Client: My target is an SH3 domain-containing protein, and the site mixes aromatic rings with acidic side chains. A binder has to cover greasy surfaces while offering partners to the charges beside them. How does a small helical protein manage both?

The target sequence is: MESHDQELCRVIADYRSAYPDPIALSAGDELTIEDRETEWSGWIWCTTREGKSGWVPEKYVQRSGSTGVAERDYDAMELSVTEGEQLTIIEEVSSWYWCRTKDGRLGWVPKQNVEPLRKA

The starting 73-residue minibinder is: DPYEEIYEFAAEALREAARRGGSSPPFYMKVYKRAKREAERLMREYGLSEEEQRSLYRAMLRALAEIRARLAQ

Computed backbone of the complex, before any changes:
Amino acid sequence: MESHDQELCRVIADYRSAYPDPIALSAGDELTIEDRETEWSGWIWCTTREGKSGWVPEKYVQRSGSTGVAERDYDAMELSVTEGEQLTIIEEVSSWYWCRTKDGRLGWVPKQNVEPLRKA
Amino acid sequence: DPYEEIYEFAAEALREAARRGGSSPPFYMKVYKRAKREAERLMREYGLSEEEQRSLYRAMLRALAEIRARLAQ
């Protein structure tokens, strides 16, 4: 049994998705990259061939100047969750957990909105 | 009242972030860190109990998420 199948958390404060149709990438997707001023390093503004734009962790993109290639699948979809809800933590990136709900929805939730249920 | 203060702080910080880069994940996390520091200041200023501190912290988190989602639309 992989450890992430046993990593559970409980929502301690409601969180609502801000993006109804966020950028999503498949490994190998070609991207146009714009440098944008930001106070948070490690994110780049990418645009897909279909014209969808969004912020992507730079570590997920093999960059060559103003273009790049997605190194892995990435979905910027966020979950809307309510206090008390239990989620499975699948992956952690920076300050976010990629989670699965009991009814099978997947998406990002900020770490501060949940409390892990296992002891560290 | 610390609940009104943290709500207003969160709202102002999120409006400023929206004008600079929107409600993207990196900007949201920046605002969260600022709001957390302000909540901690309020906890000290008002002498809040541990239960009240947890309540204020959760209220801050709800405000951030709700306001961000509203501004993103």

Consultant: Every structure and every effect on binding here comes from computational prediction, with nothing measured. The binder's second helix lies against target Trp40, Trp55 and Trp96. Its third helix runs along the target stretch from Ile12 to Ala18 and presents arginines to target Glu78 and Glu83. Each design is compared with the parent sequence, meaning the best one so far.

Client: Could changing binder Phe27 to Gln weaken the interaction with the target?

Consultant: Unlikely; it is predicted to strengthen it, and Gln27 enters the parent sequence. Neither residue makes a steady target contact from this second-helix position, and binder Lys30 loses its salt bridge to target Glu39, so the contacts don't explain the gain.

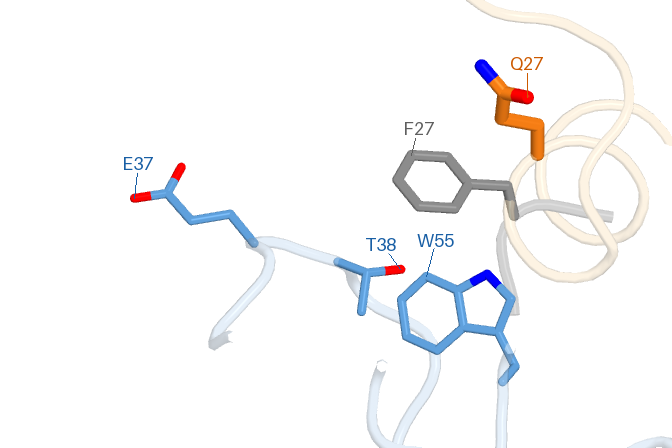
Phe27 to Gln, with the old side chain gray, the new one orange, and target Glu37, Thr38 and Trp55 blue. The close-ups each come from a single predicted structure, whose polar contacts are dashed; the discussion ignores those that don't recur across predictions.

Client: Will Pro25 to Leu with Arg68 to Trp let the binder engage the target more strongly?

Consultant: No, far less strongly by prediction, and the binder cannot be placed reliably. In the parent sequence, Pro25 rests against target Tyr19, Trp40 and Trp96. Binder Arg68 hydrogen-bonds to target Tyr15, touches Ala18 and pairs with Glu78. Losing either the compact ring or the positive charge could be responsible.

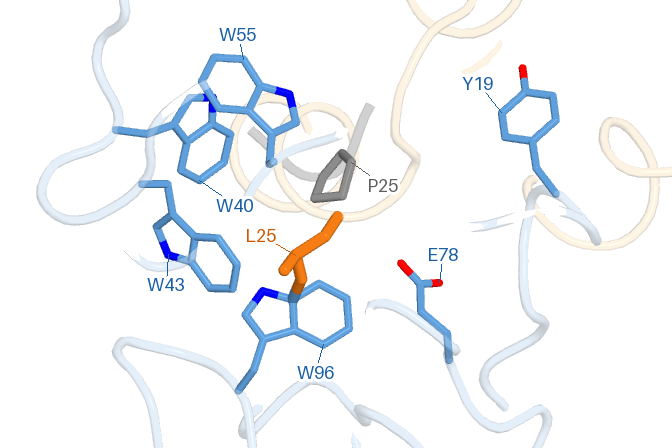
Pro25 to Leu among target Tyr19, Trp40, Trp55 and Trp96.

Client: Does Ser23 to Ile make this a better or a worse binder?

Consultant: Neither; it is predicted to stay comparable, and the parent sequence stands. This loop residue hydrogen-bonds to target Tyr19 through its backbone before and after, which may be why the side chain matters little.

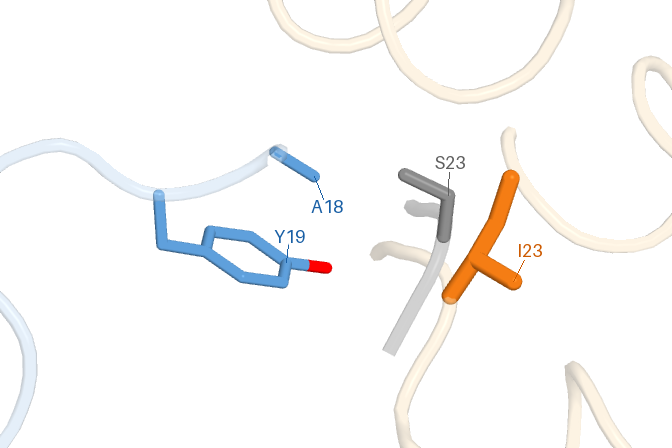
Ser23 to Ile beside target Ala18 and Tyr19.

Client: Could Pro26 to Leu weaken the interaction?

Consultant: Yes, it is expected to weaken it, so proline stays. Binder Pro26 sits against target Trp40 and Trp55. Leucine keeps both and reaches target Trp43, but binder Pro25 loses touch with target Trp40. Proline's rigid ring probably shapes the start of the second helix in a way that extra reach cannot replace.

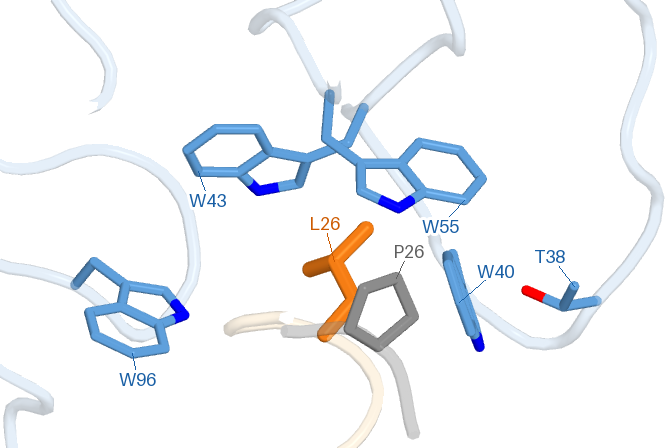
Pro26 to Leu near target Trp40, Trp43 and Trp55.

Client: Will Tyr28 to Phe make the binder hold on more strongly?

Consultant: No, about as strongly in the prediction, and tyrosine is retained. Either ring lies against target Tyr15 and Trp96, suggesting that the hydroxyl adds little to the aromatic packing.

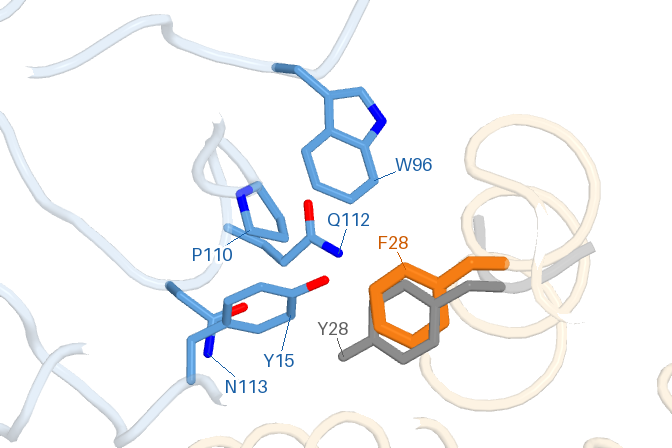
Tyr28 to Phe with target Tyr15, Trp96 and Pro110.

Client: How would you assess Pro26 to Leu together with Tyr57 to Ile, better or worse?

Consultant: A far worse binder, as modelled. Leu26 still meets target Trp40 and Trp55, while position 57 gives up a faint contact with target Gln112. Further along the third helix, binder Ala65 and Ala72 lose their packing and Arg68 loses its salt bridge. Since Leu26 alone costs less, Ile57 seems to add harm, perhaps because its branched side chain unsettles that helix.

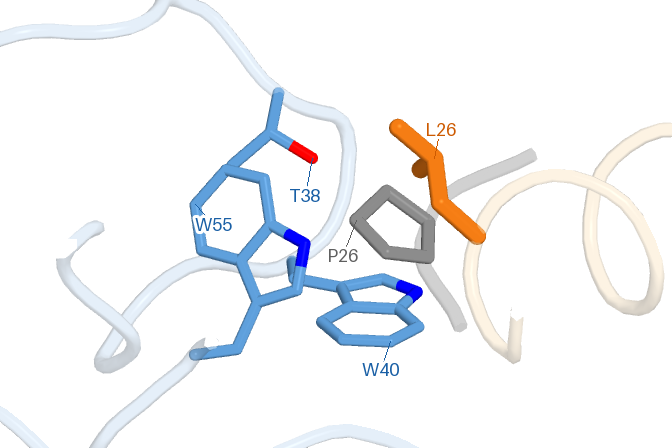
Pro26 to Leu beside target Thr38, Trp40 and Trp55.

Client: Could Leu61 to Asn with Arg68 to Glu weaken the interaction?

Consultant: Yes, the predicted weakening is large, with no dependable placement of the binder. Binder Leu61 normally lies against target Ala13 and Gln112, and asparagine offers less nonpolar surface. Glutamate at 68 would face target Glu78 with a like charge. Both are plausible costs, but this design cannot separate them.

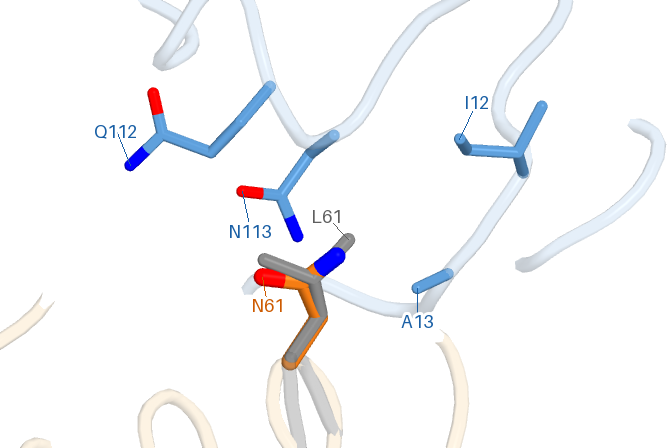
Leu61 to Asn, laid onto the earlier design's pose, near target Ile12, Ala13, Gln112 and Asn113.

Client: Will Ala72 to Tyr let the binder engage more strongly?

Consultant: No, less strongly according to the prediction, so alanine stays. Both residues touch target Ala18 from the end of the third helix. The ring finds no new partner, though the contacts leave the loss itself unexplained.

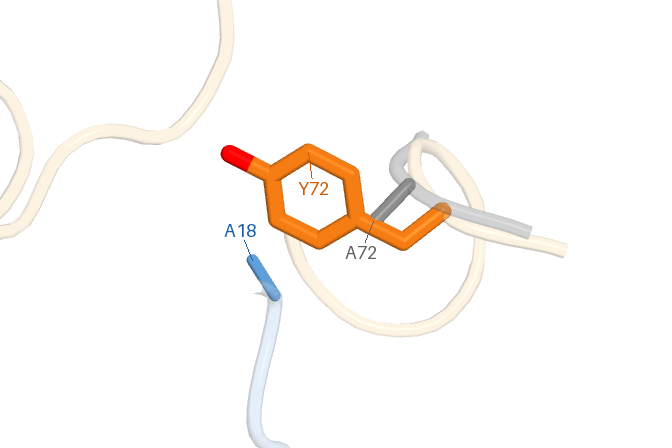
Ala72 to Tyr beside target Ala18, with the old binder laid onto the new pose.

Client: Is the binder better or worse with Ser23 to Ile and Ala65 to Ser?

Consultant: Better, by prediction, and both substitutions join the parent sequence. Ile23 keeps the backbone hydrogen bond to target Tyr19. Ser65 preserves alanine's packing against target Tyr15 and adds a hydrogen bond to the backbone of target Asp14, although binder Glu66 now sits near that residue's like charge. Because Ile23 alone changes little, the small hydroxyl-bearing side chain at 65 is the likelier source of the gain.

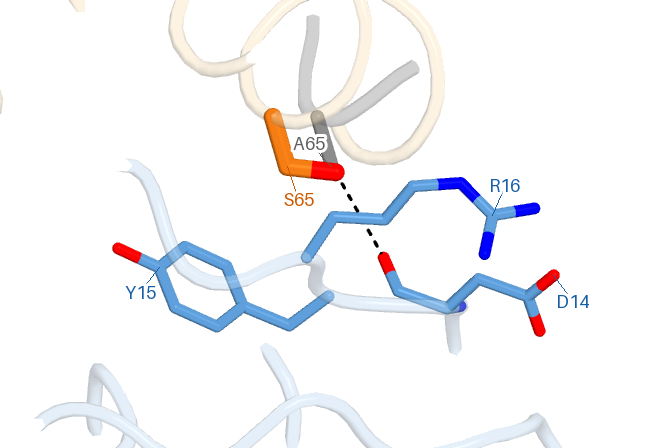
Ala65 to Ser alongside target Asp14, Tyr15 and Arg16.

Client: Could Tyr32 to Glu with Ala72 to Trp loosen the interaction?

Consultant: Yes, it is expected to loosen it greatly. Binder position 32 still touches target Gln112, but binder Met29 no longer does. Trp72 keeps target Ala18 and adds Tyr19. Another acid may suit this acidic site poorly, or tryptophan may be too bulky; neither substitution is isolated here.

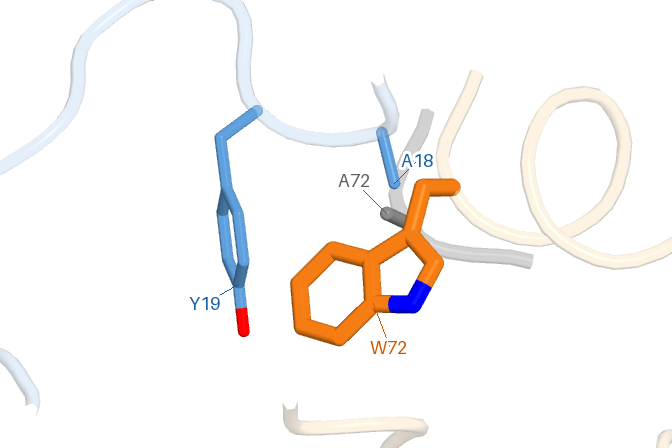
Ala72 to Trp next to target Ala18 and Tyr19.

Client: Will Ser24 to Gly let the binder engage the target more strongly?

Consultant: Yes, far more strongly in the prediction, and Gly24 is carried forward. In the parent sequence, this loop serine leans on target Trp55, whereas glycine only grazes that ring and target Tyr19. Binder Gln27 now lies against target Trp55 and hydrogen-bonds to Glu37, and binder Pro26 trades target Trp40 for Glu37. The close approach of binder Glu66 to target Asp14 also disappears. Glycine's small size and backbone freedom probably let the neighbouring helix settle better.

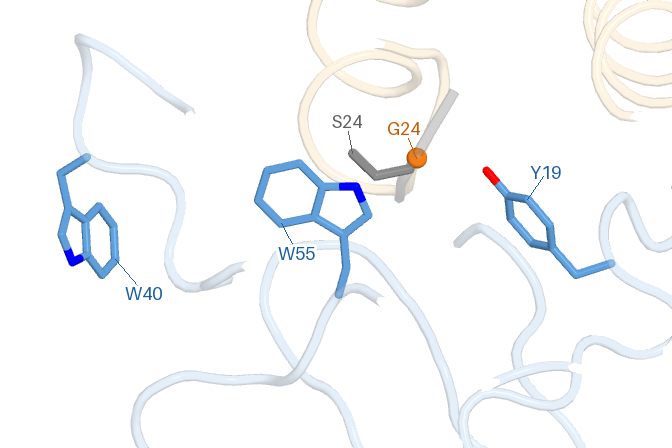
Ser24 to Gly near target Tyr19, Trp40 and Trp55.

Client: Do Tyr57 to Arg and Leu61 to Tyr give a better or a worse binder?

Consultant: A much worse one, as computed. Arg57 loses tyrosine's faint contacts with target Ile12 and Gln112. Tyr61 keeps leucine's partners, reaches target Asn113 and hydrogen-bonds to the backbone of target Gln112. Yet binder Pro26 parts from target Glu37, and binder Met29 from target Trp96. The pair may gain local contacts at the expense of the overall fit.

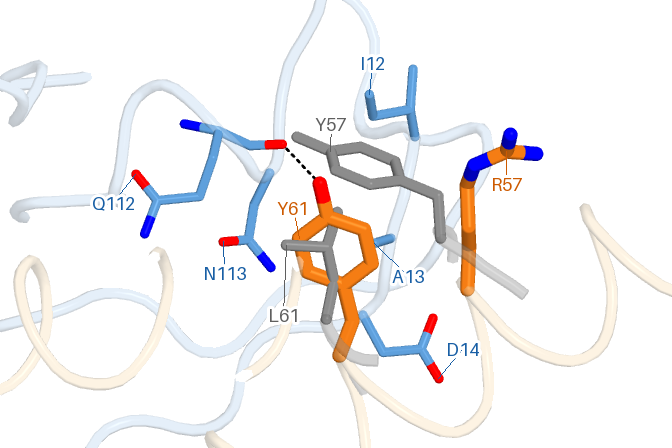
Leu61 to Tyr and Tyr57 to Arg with target Ile12, Ala13, Gln112 and Asn113.

Client: Could Met29 to His with Ala72 to Leu weaken the interaction?

Consultant: Unlikely; predicted binding stays similar, and neither is adopted. Binder Met29 touches target Ser95, Trp96 and Gln112, while histidine keeps only Ser95 and hydrogen-bonds to it. Leu72 spans target Ala18 and Tyr19. Both substitutions may be harmless, or their effects may cancel.

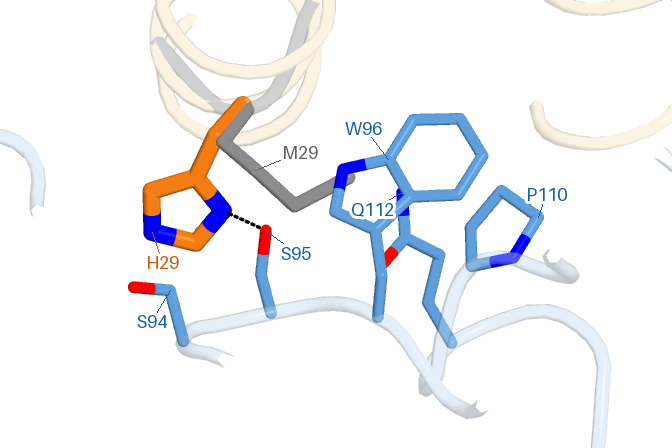
Met29 to His near target Ser95, Trp96 and Gln112.

Client: Will Arg68 to Phe give stronger engagement?

Consultant: No, the modelled engagement is far weaker. Phenylalanine still touches target Ala18 but supplies neither the hydrogen bond to target Tyr15 nor the salt bridge to Glu78. Binder Arg58 also loses its pairing with target Glu83. As a lone substitution, this points to arginine's charged, hydrogen-bonding tip as the part that matters.

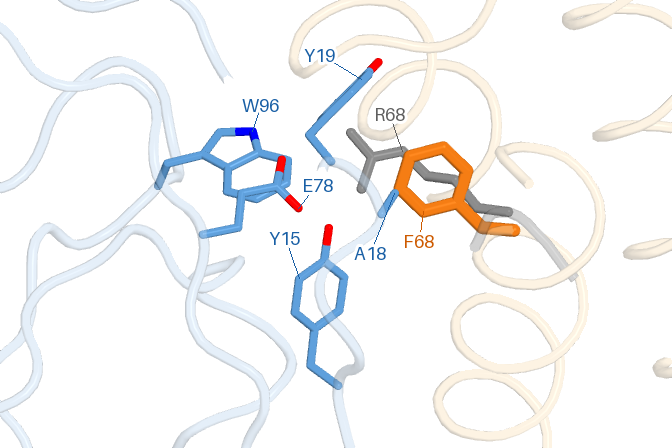
Arg68 to Phe among target Tyr15, Ala18 and Glu78.

Client: Does Tyr32 to Ile turn this into a better or a worse binder?

Consultant: Neither; it is expected to remain comparable, and tyrosine stays. Both side chains rest against target Gln112, so this second-helix contact apparently needs no aromatic ring.

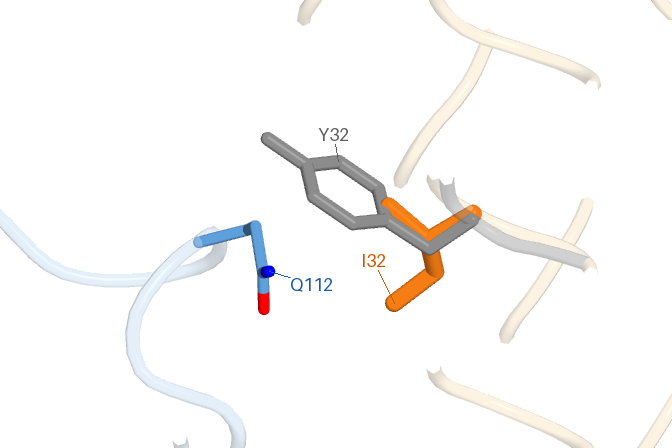
Tyr32 to Ile beside target Gln112.

Client: Could Tyr57 to Leu with Arg68 to Asp weaken the interaction?

Consultant: Yes, it is predicted to weaken it severely, leaving no trustworthy binding arrangement. Binder Tyr57 only brushes the target, whereas aspartate at 68 would replace the partner of target Glu78 with a shorter, repelling group. That fits the other losses at 68, though Leu57 may contribute.

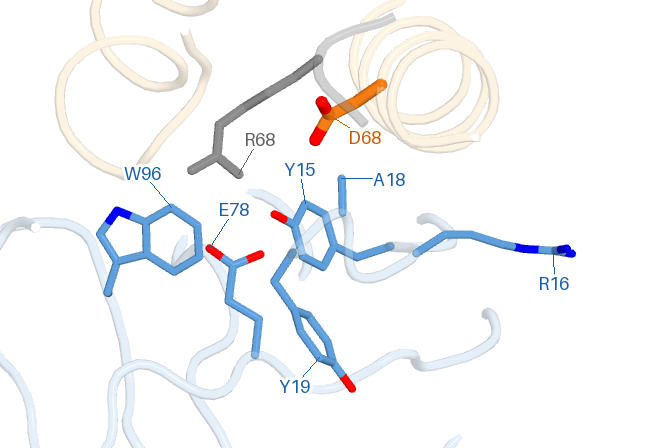
Arg68 to Asp with target Tyr15, Ala18 and Glu78.

Client: Will Met29 to Arg let the binder engage more strongly?

Consultant: No, about as strongly by prediction, so methionine remains. Arginine gives up the packing against target Ser95, Trp96 and Gln112 and merely skims target Ser94 and Ser95. Methionine's contacts therefore seem dispensable.

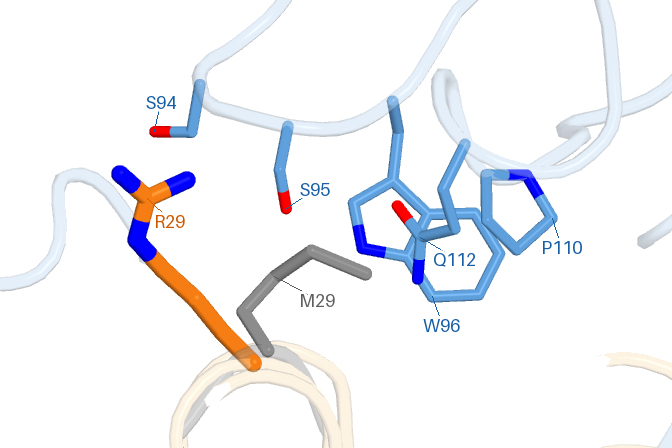
Met29 to Arg near target Ser94, Ser95 and Trp96.

Client: Which design ranks highest overall?

Consultant: The one combining Ser23 to Ile, Ser24 to Gly, Phe27 to Gln and Ala65 to Ser. It is predicted to bind far better than the start, with a confidently modelled interface.

Its sequence is: DPYEEIYEFAAEALREAARRGGIGPPQYMKVYKRAKREAERLMREYGLSEEEQRSLYRAMLRALSEIRARLAQ

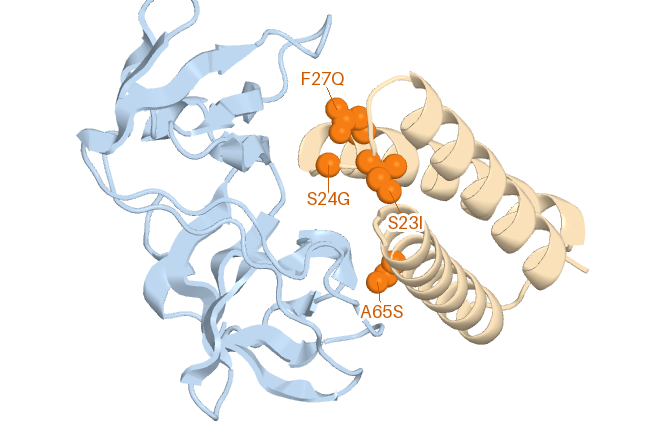
The whole final complex, with the target pale blue, the binder pale orange and the side chains that differ from the start as orange spheres.

Client: What does this target want from a binder?

Consultant: Around the second helix, the predictions favor glycine at binder position 24, followed by compact prolines at 25 and 26 against the target's tryptophans. Binder Gln27 and Lys30 supply polar partners for target Glu37, and an aromatic ring at 28, tyrosine or phenylalanine, covers target Tyr15 and Trp96.

On the third helix, they favor arginine at 68 for target Tyr15 and Glu78, and probably serine at 65, whose hydrogen bond goes to the backbone of target Arg16 in the final complex. Binder Leu61 provides nonpolar packing, while binder Arg58 and Arg62, neither of them varied, pair with target Glu83.

Binder positions 23, 29 and 32 allow some variety. The predictions disfavor replacing Arg68, putting leucine at 26 or placing a large aromatic residue at 72. Changes at 25, 57 and 61, and glutamate at 32, also deserve caution, although they appear only in paired substitutions.